Scientist: The target is a DUF4406 domain-containing protein from Gammaproteobacteria: MASFTIYGRHDKARGGNQNDRGGIGLKKIYIAGPMTGLPEFNKPQFFKAEFKLKCENYTVLNPAILPDGLEHHEYMEICLPMVRVSDAVYMLKGWERSRGANMEHDYAMDIGLEVIYEC

The starting design is a 74-residue minibinder: DEEKQKEQREFWRKVIEEMYDLAPEYDILSDEENRELKKMFREAFDTDDYEEQQRKIKNFIKSFFSILEKKRKQ

Backbone model:
Amino acid sequence: MASFTIYGRHDKARGGNQNDRGGIGLKKIYIAGPMTGLPEFNKPQFFKAEFKLKCENYTVLNPAILPDGLEHHEYMEICLPMVRVSDAVYMLKGWERSRGANMEHDYAMDIGLEVIYEC
Amino acid sequence: DEEKQKEQREFWRKVIEEMYDLAPEYDILSDEENRELKKMFREAFDTDDYEEQQRKIKNFIKSFFSILEKKRKQ
């Protein structure tokens, strides 16, 4: 008796999700990579990745826009939800040496997101 | 500390040049936008003042993404 198919929901999901209206409805991607201990917190590489991904029509969630001065756990409290709402994660080179990026990678794998690696 | 600033400046320059080189591949810049971004890029790296340079780099990044967003809405 518990029907999963709701008539209006089917039309809504098929009719509107893929339209490109300034990023609305695009696939969402989170950029993960090393920041701590690198020059400029590695922000240049994050912004380069954001440009590339926007050109490929992603909605980009970029942690490099967050203000400086937070504790590591505070960044994770903000960034893990950003990963959770994404459709994919983009792993920058060097992510294997970053505690935060490894946590984000593992979380993305656990919840079934697409994982894309920078070449 | 001056050595670190030089390294940070060169890291930004290299990355911005790579971003700029990608733009023609995706055909997103008009001739006017290309000219304006080239001017902003040159001005950001013509200064010896690290703080002024960082501000100009930030402004270049903002302008670049503002242009990209306008193109995506079209």
């Amino acid at each position: 008796m518990a029907s999963f198919t709701i008539y209006g929901r089917h039309d809504k999901a098929r009719g509107g999700n893929q339209n490109d209206r300034g990023g609305i409805g695009l696939k969402k991607i989170y950029i993960a990579g090393p920041m701590t201990g690198l020059p400029e917190f590695n922000k240049p590489q994050f912004f380069k990745a954001e440009f590339k991904l926007k050109c490929e029509n992603y909605t980009v969630l970029n942690p490099a826009i967050l203000p400086d001065g937070l504790e590591h756990h505070e960044y994770m409290e903000i960034c893990l939800p950003m990963v959770r709402v994404s459709d994919a994660v983009y792993m920058l080179k060097g992510w294997e040496r970053s505690r935060g990026a490894n946590m984000e990678h593992d979380y993305a794998m656990d919840i079934g997101l697409e994982v894309i690696y920078e070449c | 500390d001056e050595e670190k600033q030089k390294e940070q400046r060169e890291f930004w320059r290299k990355v911005i040049e790579e971003m700029y080189d990608l733009a023609p591949e995706y055909d997103i810049l008009s001739d006017e936008e290309n000219r304006e971004l080239k001017k902003m890029f040159r001005e950001a790296f013509d200064t010896d003042d690290y703080e002024e340079q960082q501000r100009k780099i930030k402004n270049f990044i903002k302008s670049f993404f503002s242009i990209l967003e306008k193109k995506r809405k079209q």

How does it sit?

Colleague: Every structure and binding effect here comes from a model, with nothing measured in an assay. The binder lays its first and third helices against a helical stretch of the target. The binder's Met19, Leu22, Ile28, Phe64, Phe65 and Leu68 surround the target's Phe51, while its Phe11, Trp12 and Val15 cover the target's Pro44. Salt bridges join binder Glu18 to target Lys48, and binder Glu69 to target Lys54.

Scientist: Is binding impaired by Asp1Ser in the binder?

Colleague: No, it's predicted to be preserved. Neither aspartate nor serine at this loose end makes steady contact with the target, so losing the charge seems immaterial. The starting design remains the running best.

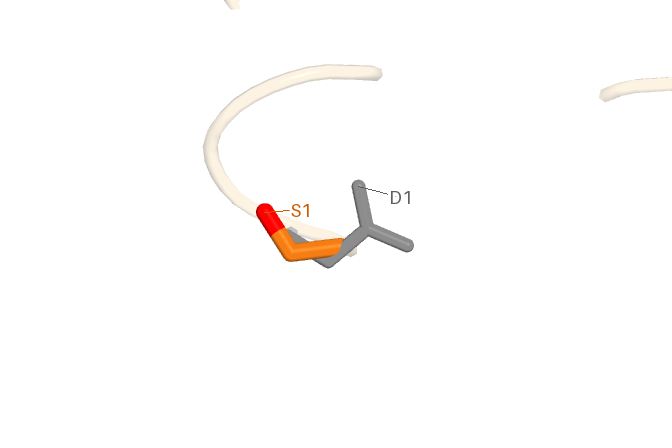
Asp1Ser, with no target residue near enough to draw; close-ups show the old side chain in gray, the new in orange and target residues in blue. Each close-up shows one of several predicted models, with close polar atoms joined by dashes; the discussion ignores those that don't recur across predictions.

Scientist: Does Phe65His make the association less stable?

Colleague: Yes, far less stable in the prediction. Phe65, on the third helix, lies against the target's Phe47, Glu50, Phe51 and Lys54. With histidine, the model finds no convincing placement for the binder. A smaller, more polar ring probably suits those aromatic neighbors poorly. Phenylalanine stays.

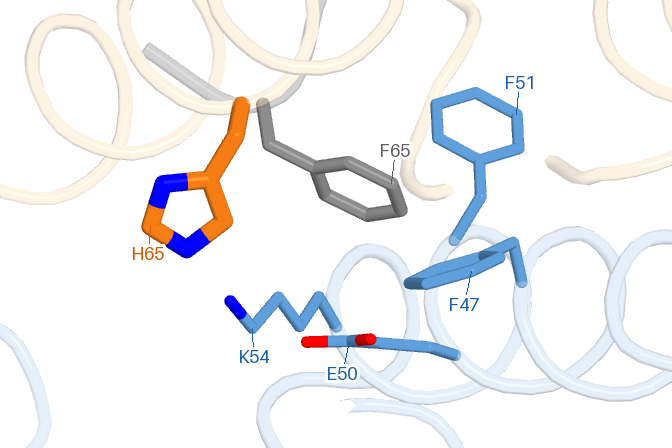
Phe65His, overlaid on the earlier pose, with target Phe47, Glu50, Phe51 and Lys54.

Scientist: Does binding get worse or better with Leu22Met/Tyr26Arg/Arg72Glu?

Colleague: Worse, the model suggests, so the set is dropped. Leu22 touches the target's Phe51 and Tyr26 its Cys55, while Arg72 hydrogen-bonds to the backbone of target Tyr58. Glutamate might have relieved the like-charge pairing of Arg72 with target Lys54, but it cannot donate hydrogen bonds as arginine does. The new pose is uncertain, and no single mutation can be blamed.

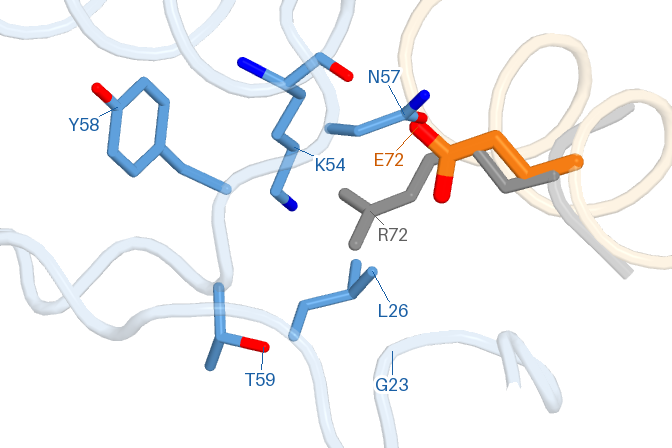
Arg72Glu, overlaid on the earlier pose, near target Lys54, Asn57 and Tyr58.

Scientist: Is the Gln8Pro/Tyr26Trp/Phe65Tyr version a better binder than the running best?

Colleague: No, it's predicted to be a much poorer one, with no reliable pose. Gln8 rests on the target's Pro39 and Glu40, and proline could disrupt the first helix there. Tryptophan adds bulk by target Cys55, and tyrosine brings a hydroxyl toward the target's aromatic patch. Any of these could be responsible, and none is kept.

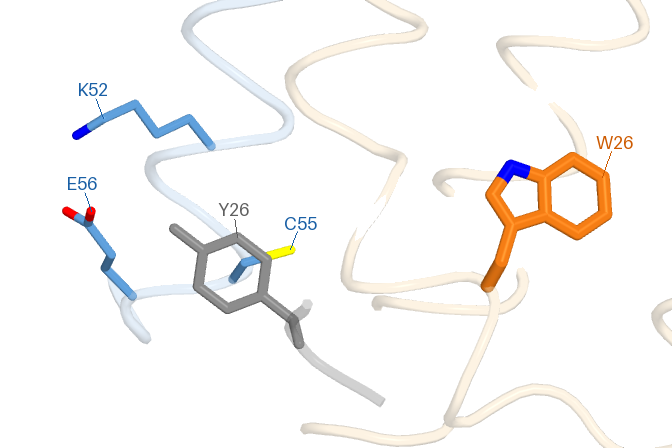
Tyr26Trp, overlaid on the earlier pose, with target Lys52, Cys55 and Glu56.

Scientist: Is binding enhanced by Phe65Leu?

Colleague: No, the predicted binding is diminished, though less than with histidine, and the placement is doubtful. Leucine stays hydrophobic but lacks the broad, flat face that meets the target's Phe47 and Phe51. I infer that both shape and nonpolar character matter, so Phe65 remains.

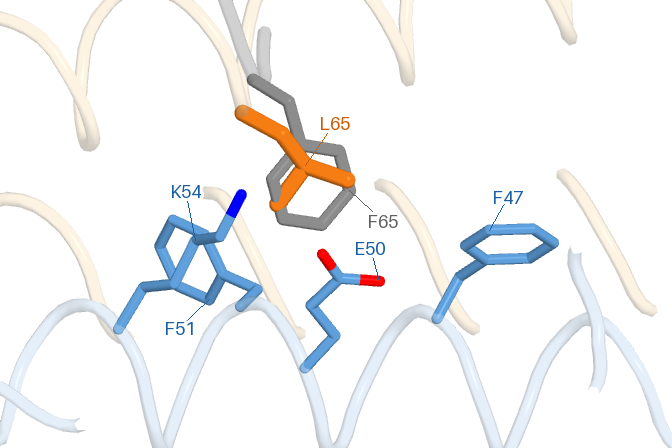
Phe65Leu beside target Phe47, Glu50, Phe51 and Lys54.

Scientist: Is binding impaired by Met19Phe?

Colleague: Yes, severely, according to the model, which can no longer dock the binder with confidence. Met19, on the first helix, fits against the target's Lys48 and Phe51. A flexible, unbranched chain can adapt to that space in a way a rigid ring probably cannot. Methionine stays.

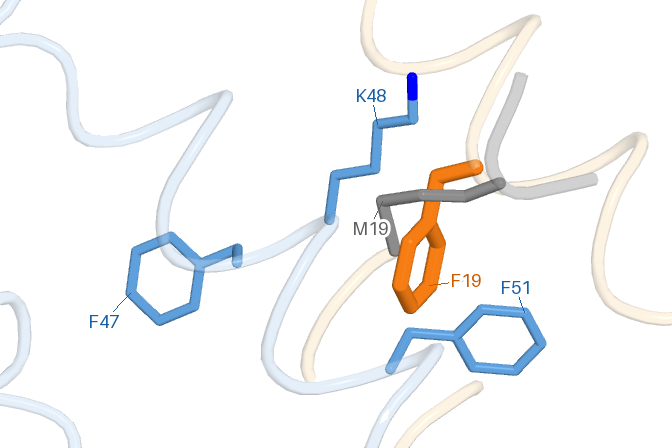
Met19Phe, overlaid on the earlier pose, with target Phe47, Lys48 and Phe51.

Scientist: Does Gln8Lys/Tyr26Met/Phe65Lys make the association less stable?

Colleague: Yes, the computed association is far less stable, and the set is discarded. Lysine at 65 would replace a ring with a positive charge beside the target's Phe51 and Lys54. That is a plausible cause, but the residues facing target Glu40 and Cys55 change too, and there is no trustworthy pose to inspect.

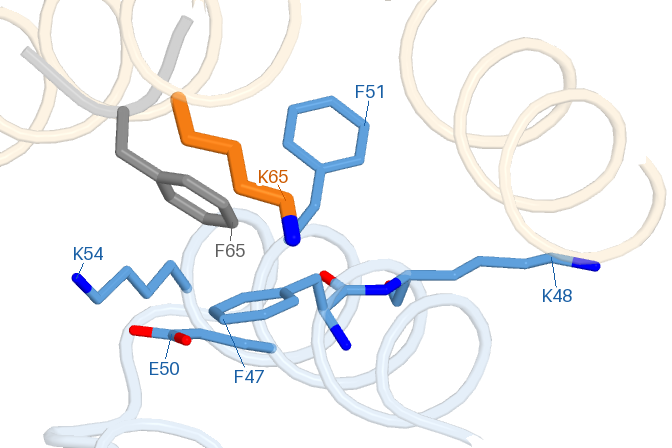
Phe65Lys, overlaid on the earlier pose, near target Phe47, Phe51 and Lys54.

Scientist: Does binding get worse or better with Glu18Gln/Met19Ala/Phe64Met?

Colleague: Much worse, by prediction, with the pose unresolved. Glutamine lacks the charge for the salt bridge to target Lys48, alanine removes most of Met19's packing surface, and methionine replaces a ring against target Phe51. Their effects can't be separated, and none carries forward.

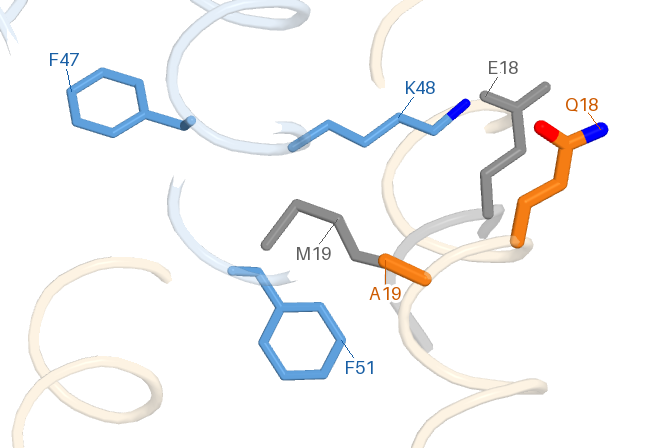
Glu18Gln and Met19Ala, overlaid on the earlier pose, with target Phe47, Lys48 and Phe51.

Scientist: Does Glu18Tyr/Tyr26Trp/Leu68Asn give a better binder than the running best?

Colleague: No, a far poorer one is expected, and it has no dependable placement. It gives up the acid facing target Lys48, enlarges the ring by target Cys55, and puts a polar amide where Leu68 meets target Phe51 and Lys54. Each could hurt, and all are set aside.

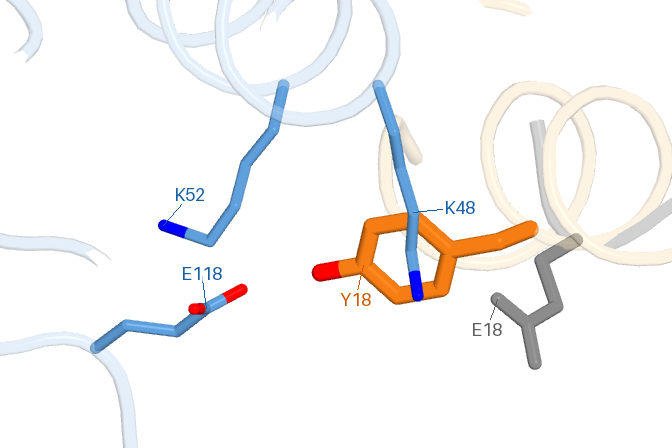
Glu18Tyr, overlaid on the earlier pose, with target Lys48, Lys52 and Glu118.

Scientist: Is binding enhanced by Met19Arg?

Colleague: No, it's sharply diminished in the model, and the docking becomes unreliable. Arginine would bring positive charge next to the target's Lys48 and the nonpolar Phe51. Taken with the phenylalanine result, this suggests the position needs a side chain both slender and uncharged. Met19 is retained.

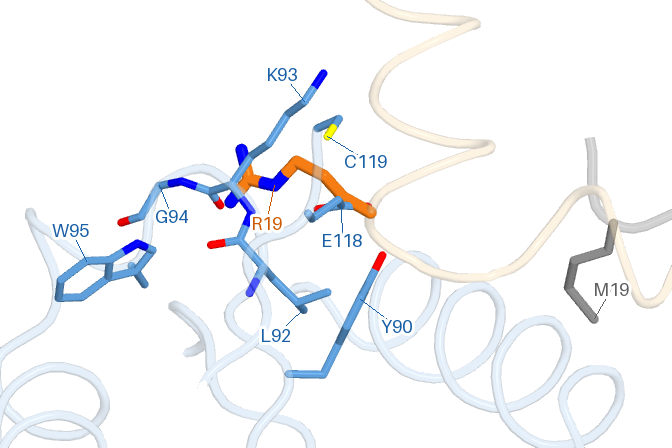
Met19Arg, overlaid on the earlier pose, with target residues including Tyr90, Trp95 and Glu118.

Scientist: Is binding impaired by Leu22Ala?

Colleague: Yes, it's predicted to be impaired, with an uncertain pose. Leu22 reaches from the first helix to the target's Phe51. Alanine suits a helix but is probably too short to cover that ring, so leucine stays.

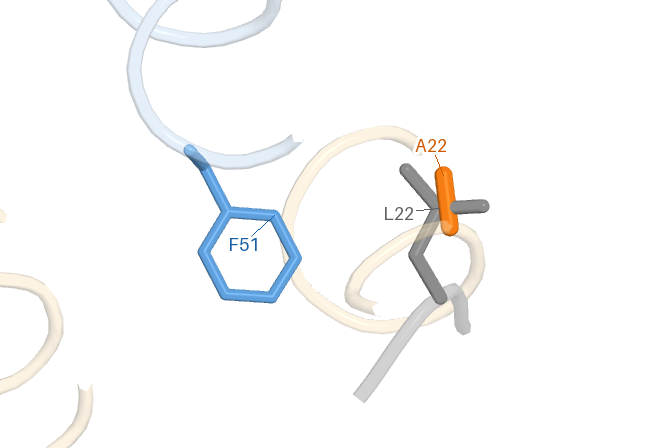
Leu22Ala beside target Phe51.

Scientist: Does Phe65Arg make the association less stable?

Colleague: Yes, much less stable, as modelled, and no clear binding mode emerges. Arginine could in principle pair with the target's Glu50, but it would also place charge by the target's Phe47, Phe51 and Lys54. As with histidine and leucine, losing the large nonpolar ring seems costly, so the running best is unchanged.

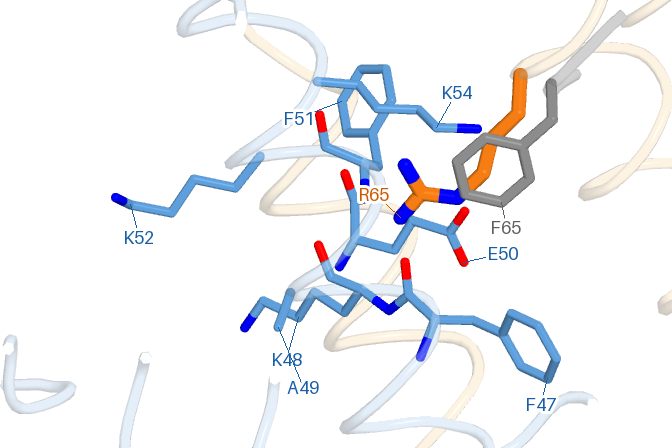
Phe65Arg, overlaid on the earlier pose, near target Phe47, Glu50, Phe51 and Lys54.

Scientist: Does binding get worse or better with Leu68Met?

Colleague: Far worse, the prediction says. Leu68, on the third helix, nestles against the target's Phe51 and Lys54, whereas the methionine variant has no credible pose. Leucine's branched shape may matter, but the contacts don't explain so large a loss from so mild a swap. Leucine is kept.

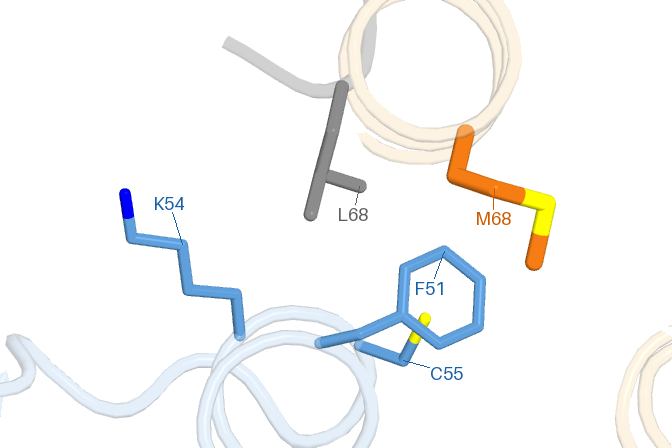
Leu68Met beside target Phe51, Lys54 and Cys55.

Scientist: Is the Glu18Phe/Met19Phe/Phe64His version a better binder than the running best?

Colleague: No, it's computed to be far poorer and can't be placed reliably, so it is dropped. Met19Phe was already very damaging alone. This version also removes the salt bridge to target Lys48 and sets a polar ring by target Phe51, but we can't tell what those changes add.

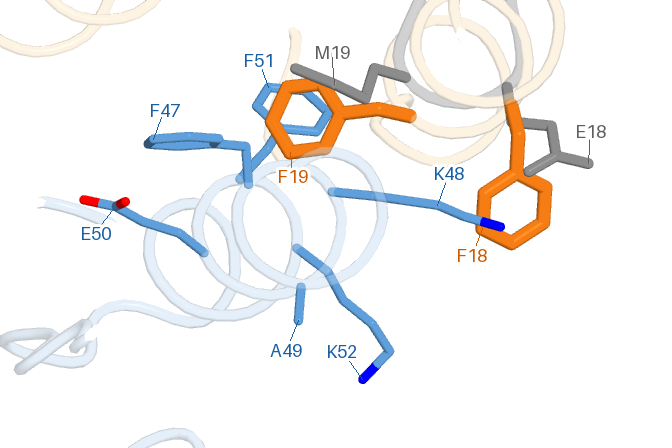
Met19Phe and Glu18Phe, overlaid on the earlier pose, near target Phe47, Lys48 and Phe51.

Scientist: Is binding enhanced by Glu18Phe alone?

Colleague: No, predicted binding is greatly diminished, and the pose is again in doubt. Glu18 both lies along the target's Lys48 and pairs with its charge. A ring might do the first but cannot form a salt bridge, which suggests the acid matters. The starting design is still the running best.

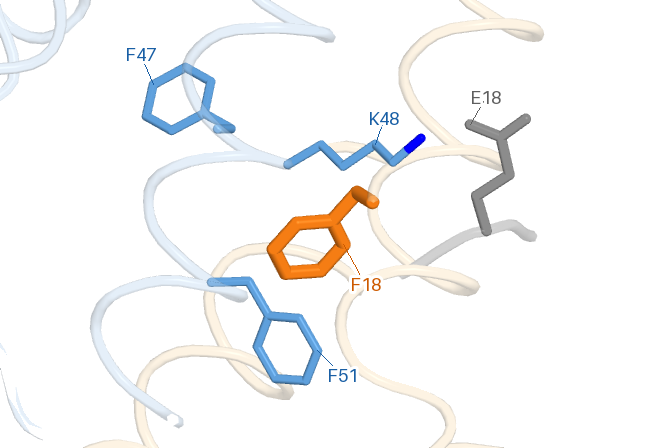
Glu18Phe, overlaid on the earlier pose, with target Phe47, Lys48 and Phe51.

Scientist: Is binding impaired by Phe64Ile?

Colleague: Not at all; it's predicted to be enhanced. Isoleucine, on the third helix, touches the target's Phe51 just as phenylalanine did. Elsewhere, the binder's Tyr26 gains packing and a hydrogen bond with target Glu56, and its Leu68 reaches target Cys55. Perhaps the smaller hydrophobic side chain lets this end settle closer. This becomes the running best.

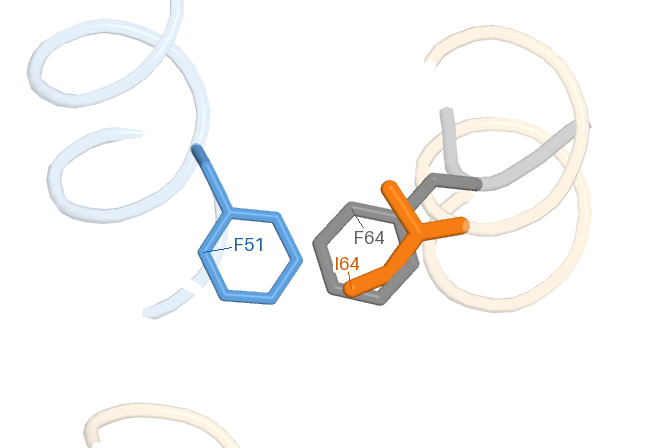
Phe64Ile beside target Phe51.

Scientist: Does adding Gln8Gly make the association less stable?

Colleague: No, the modelled association becomes more stable. In the running best, Gln8 leans on the target's Glu40. Glycine only grazes it, while the binder's Trp12 picks up contact with target Lys43. Glycine usually costs helix stability, but the room it frees may help the tryptophan seat itself. It joins Phe64Ile in the running best.

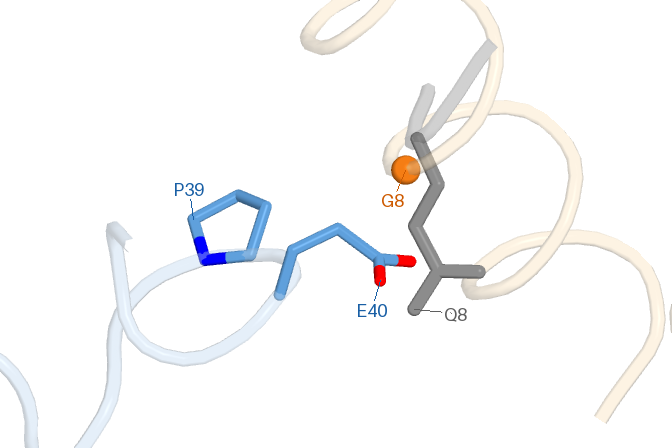
Gln8Gly near target Pro39 and Glu40.

Scientist: Does binding get worse or better with Val15Ala?

Colleague: Most likely neither, going by the prediction. Valine, on the first helix, touches the target's Pro44 and Lys48, and alanine keeps only Pro44. The binder's Met19 gains target Phe47 and its Leu22 gains target Lys52, while its Trp12 loses a hydrogen bond to target Glu40. These shifts may cancel out. Val15 stays.

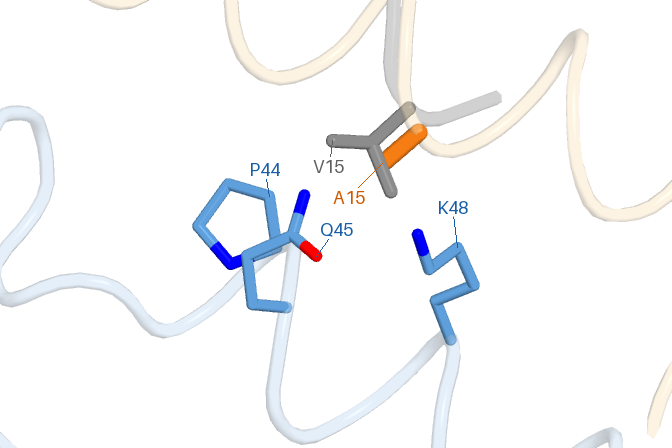
Val15Ala with target Pro44, Gln45 and Lys48.

Scientist: Does Phe11Ala/Lys14Glu/Glu18Asp give a better binder than the running best?

Colleague: Yes, it's predicted to be the better binder, and all three mutations carry forward. Phe11 covered the target's Pro39, Pro44 and Gln45, whereas alanine merely brushes the prolines, and the binder's Val15 now reaches Gln45. Position 14 makes no steady target contact before or after, and Asp18 keeps the salt bridge to target Lys48. The binder's Trp12 loses its hydrogen bond to target Glu40, and its Ile61 leaves target Phe47. Less bulk, or more negative charge near a lysine-rich surface, might help, but the contacts don't clearly explain the gain and no mutation can take sole credit.

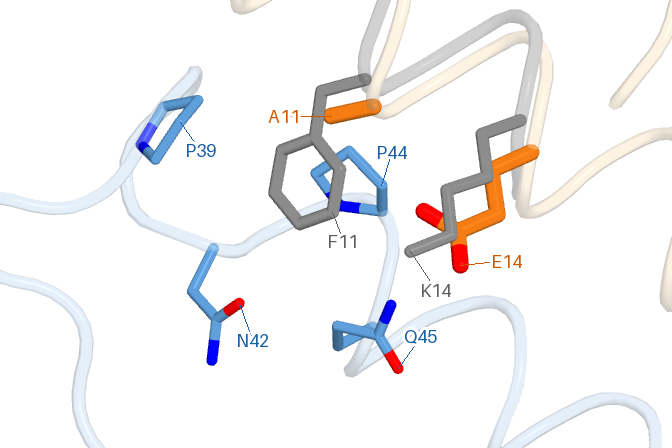
Phe11Ala and Lys14Glu near target Pro39, Asn42, Pro44 and Gln45.

Scientist: Which design is best overall?

Colleague: The one carrying Gln8Gly/Phe11Ala/Lys14Glu/Glu18Asp/Phe64Ile, which is predicted to bind far better than the start and has a confidently modelled interface. Its sequence is: DEEKQKEGREAWREVIEDMYDLAPEYDILSDEENRELKKMFREAFDTDDYEEQQRKIKNFIKSIFSILEKKRKQ

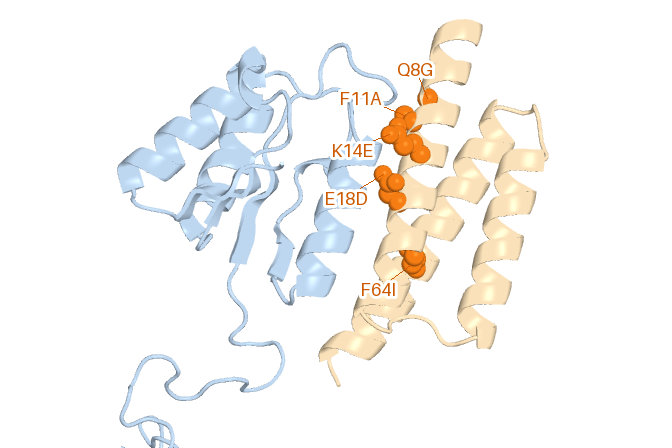
The final complex, with the target pale blue, the binder pale orange and side chains that differ from the start as orange spheres.

Scientist: So what does this target want from a binder?

Colleague: The predictions favor a closely fitted hydrophobic cradle for the target's Phe51: on the binder, flexible methionine at 19, leucines at 22 and 68, phenylalanine at 65, and isoleucine over phenylalanine at 64. They also favor an acid at binder position 18, facing target Lys48.

Around that core, the best model has the binder's Trp12 against target Glu40, Lys43, Pro44 and Phe47, its Tyr26 on target Cys55 and Glu56, and its Glu69 paired with target Lys54. Its Tyr50 and Arg72 hydrogen-bond to the target's Glu40 and Tyr58 backbone, respectively. None of these was varied alone, so their importance is less certain. At the edge, glycine is favored at 8, and alanine is tolerated at 11 and 15.

The predictions argue against positive charge at 19 or 65, a ring at 18 or 19, and trimming Leu22 to alanine. Even hydrophobic swaps such as Phe65Leu and Leu68Met are expected to weaken binding, so shape around the target's Phe51 appears to count as well as hydrophobicity.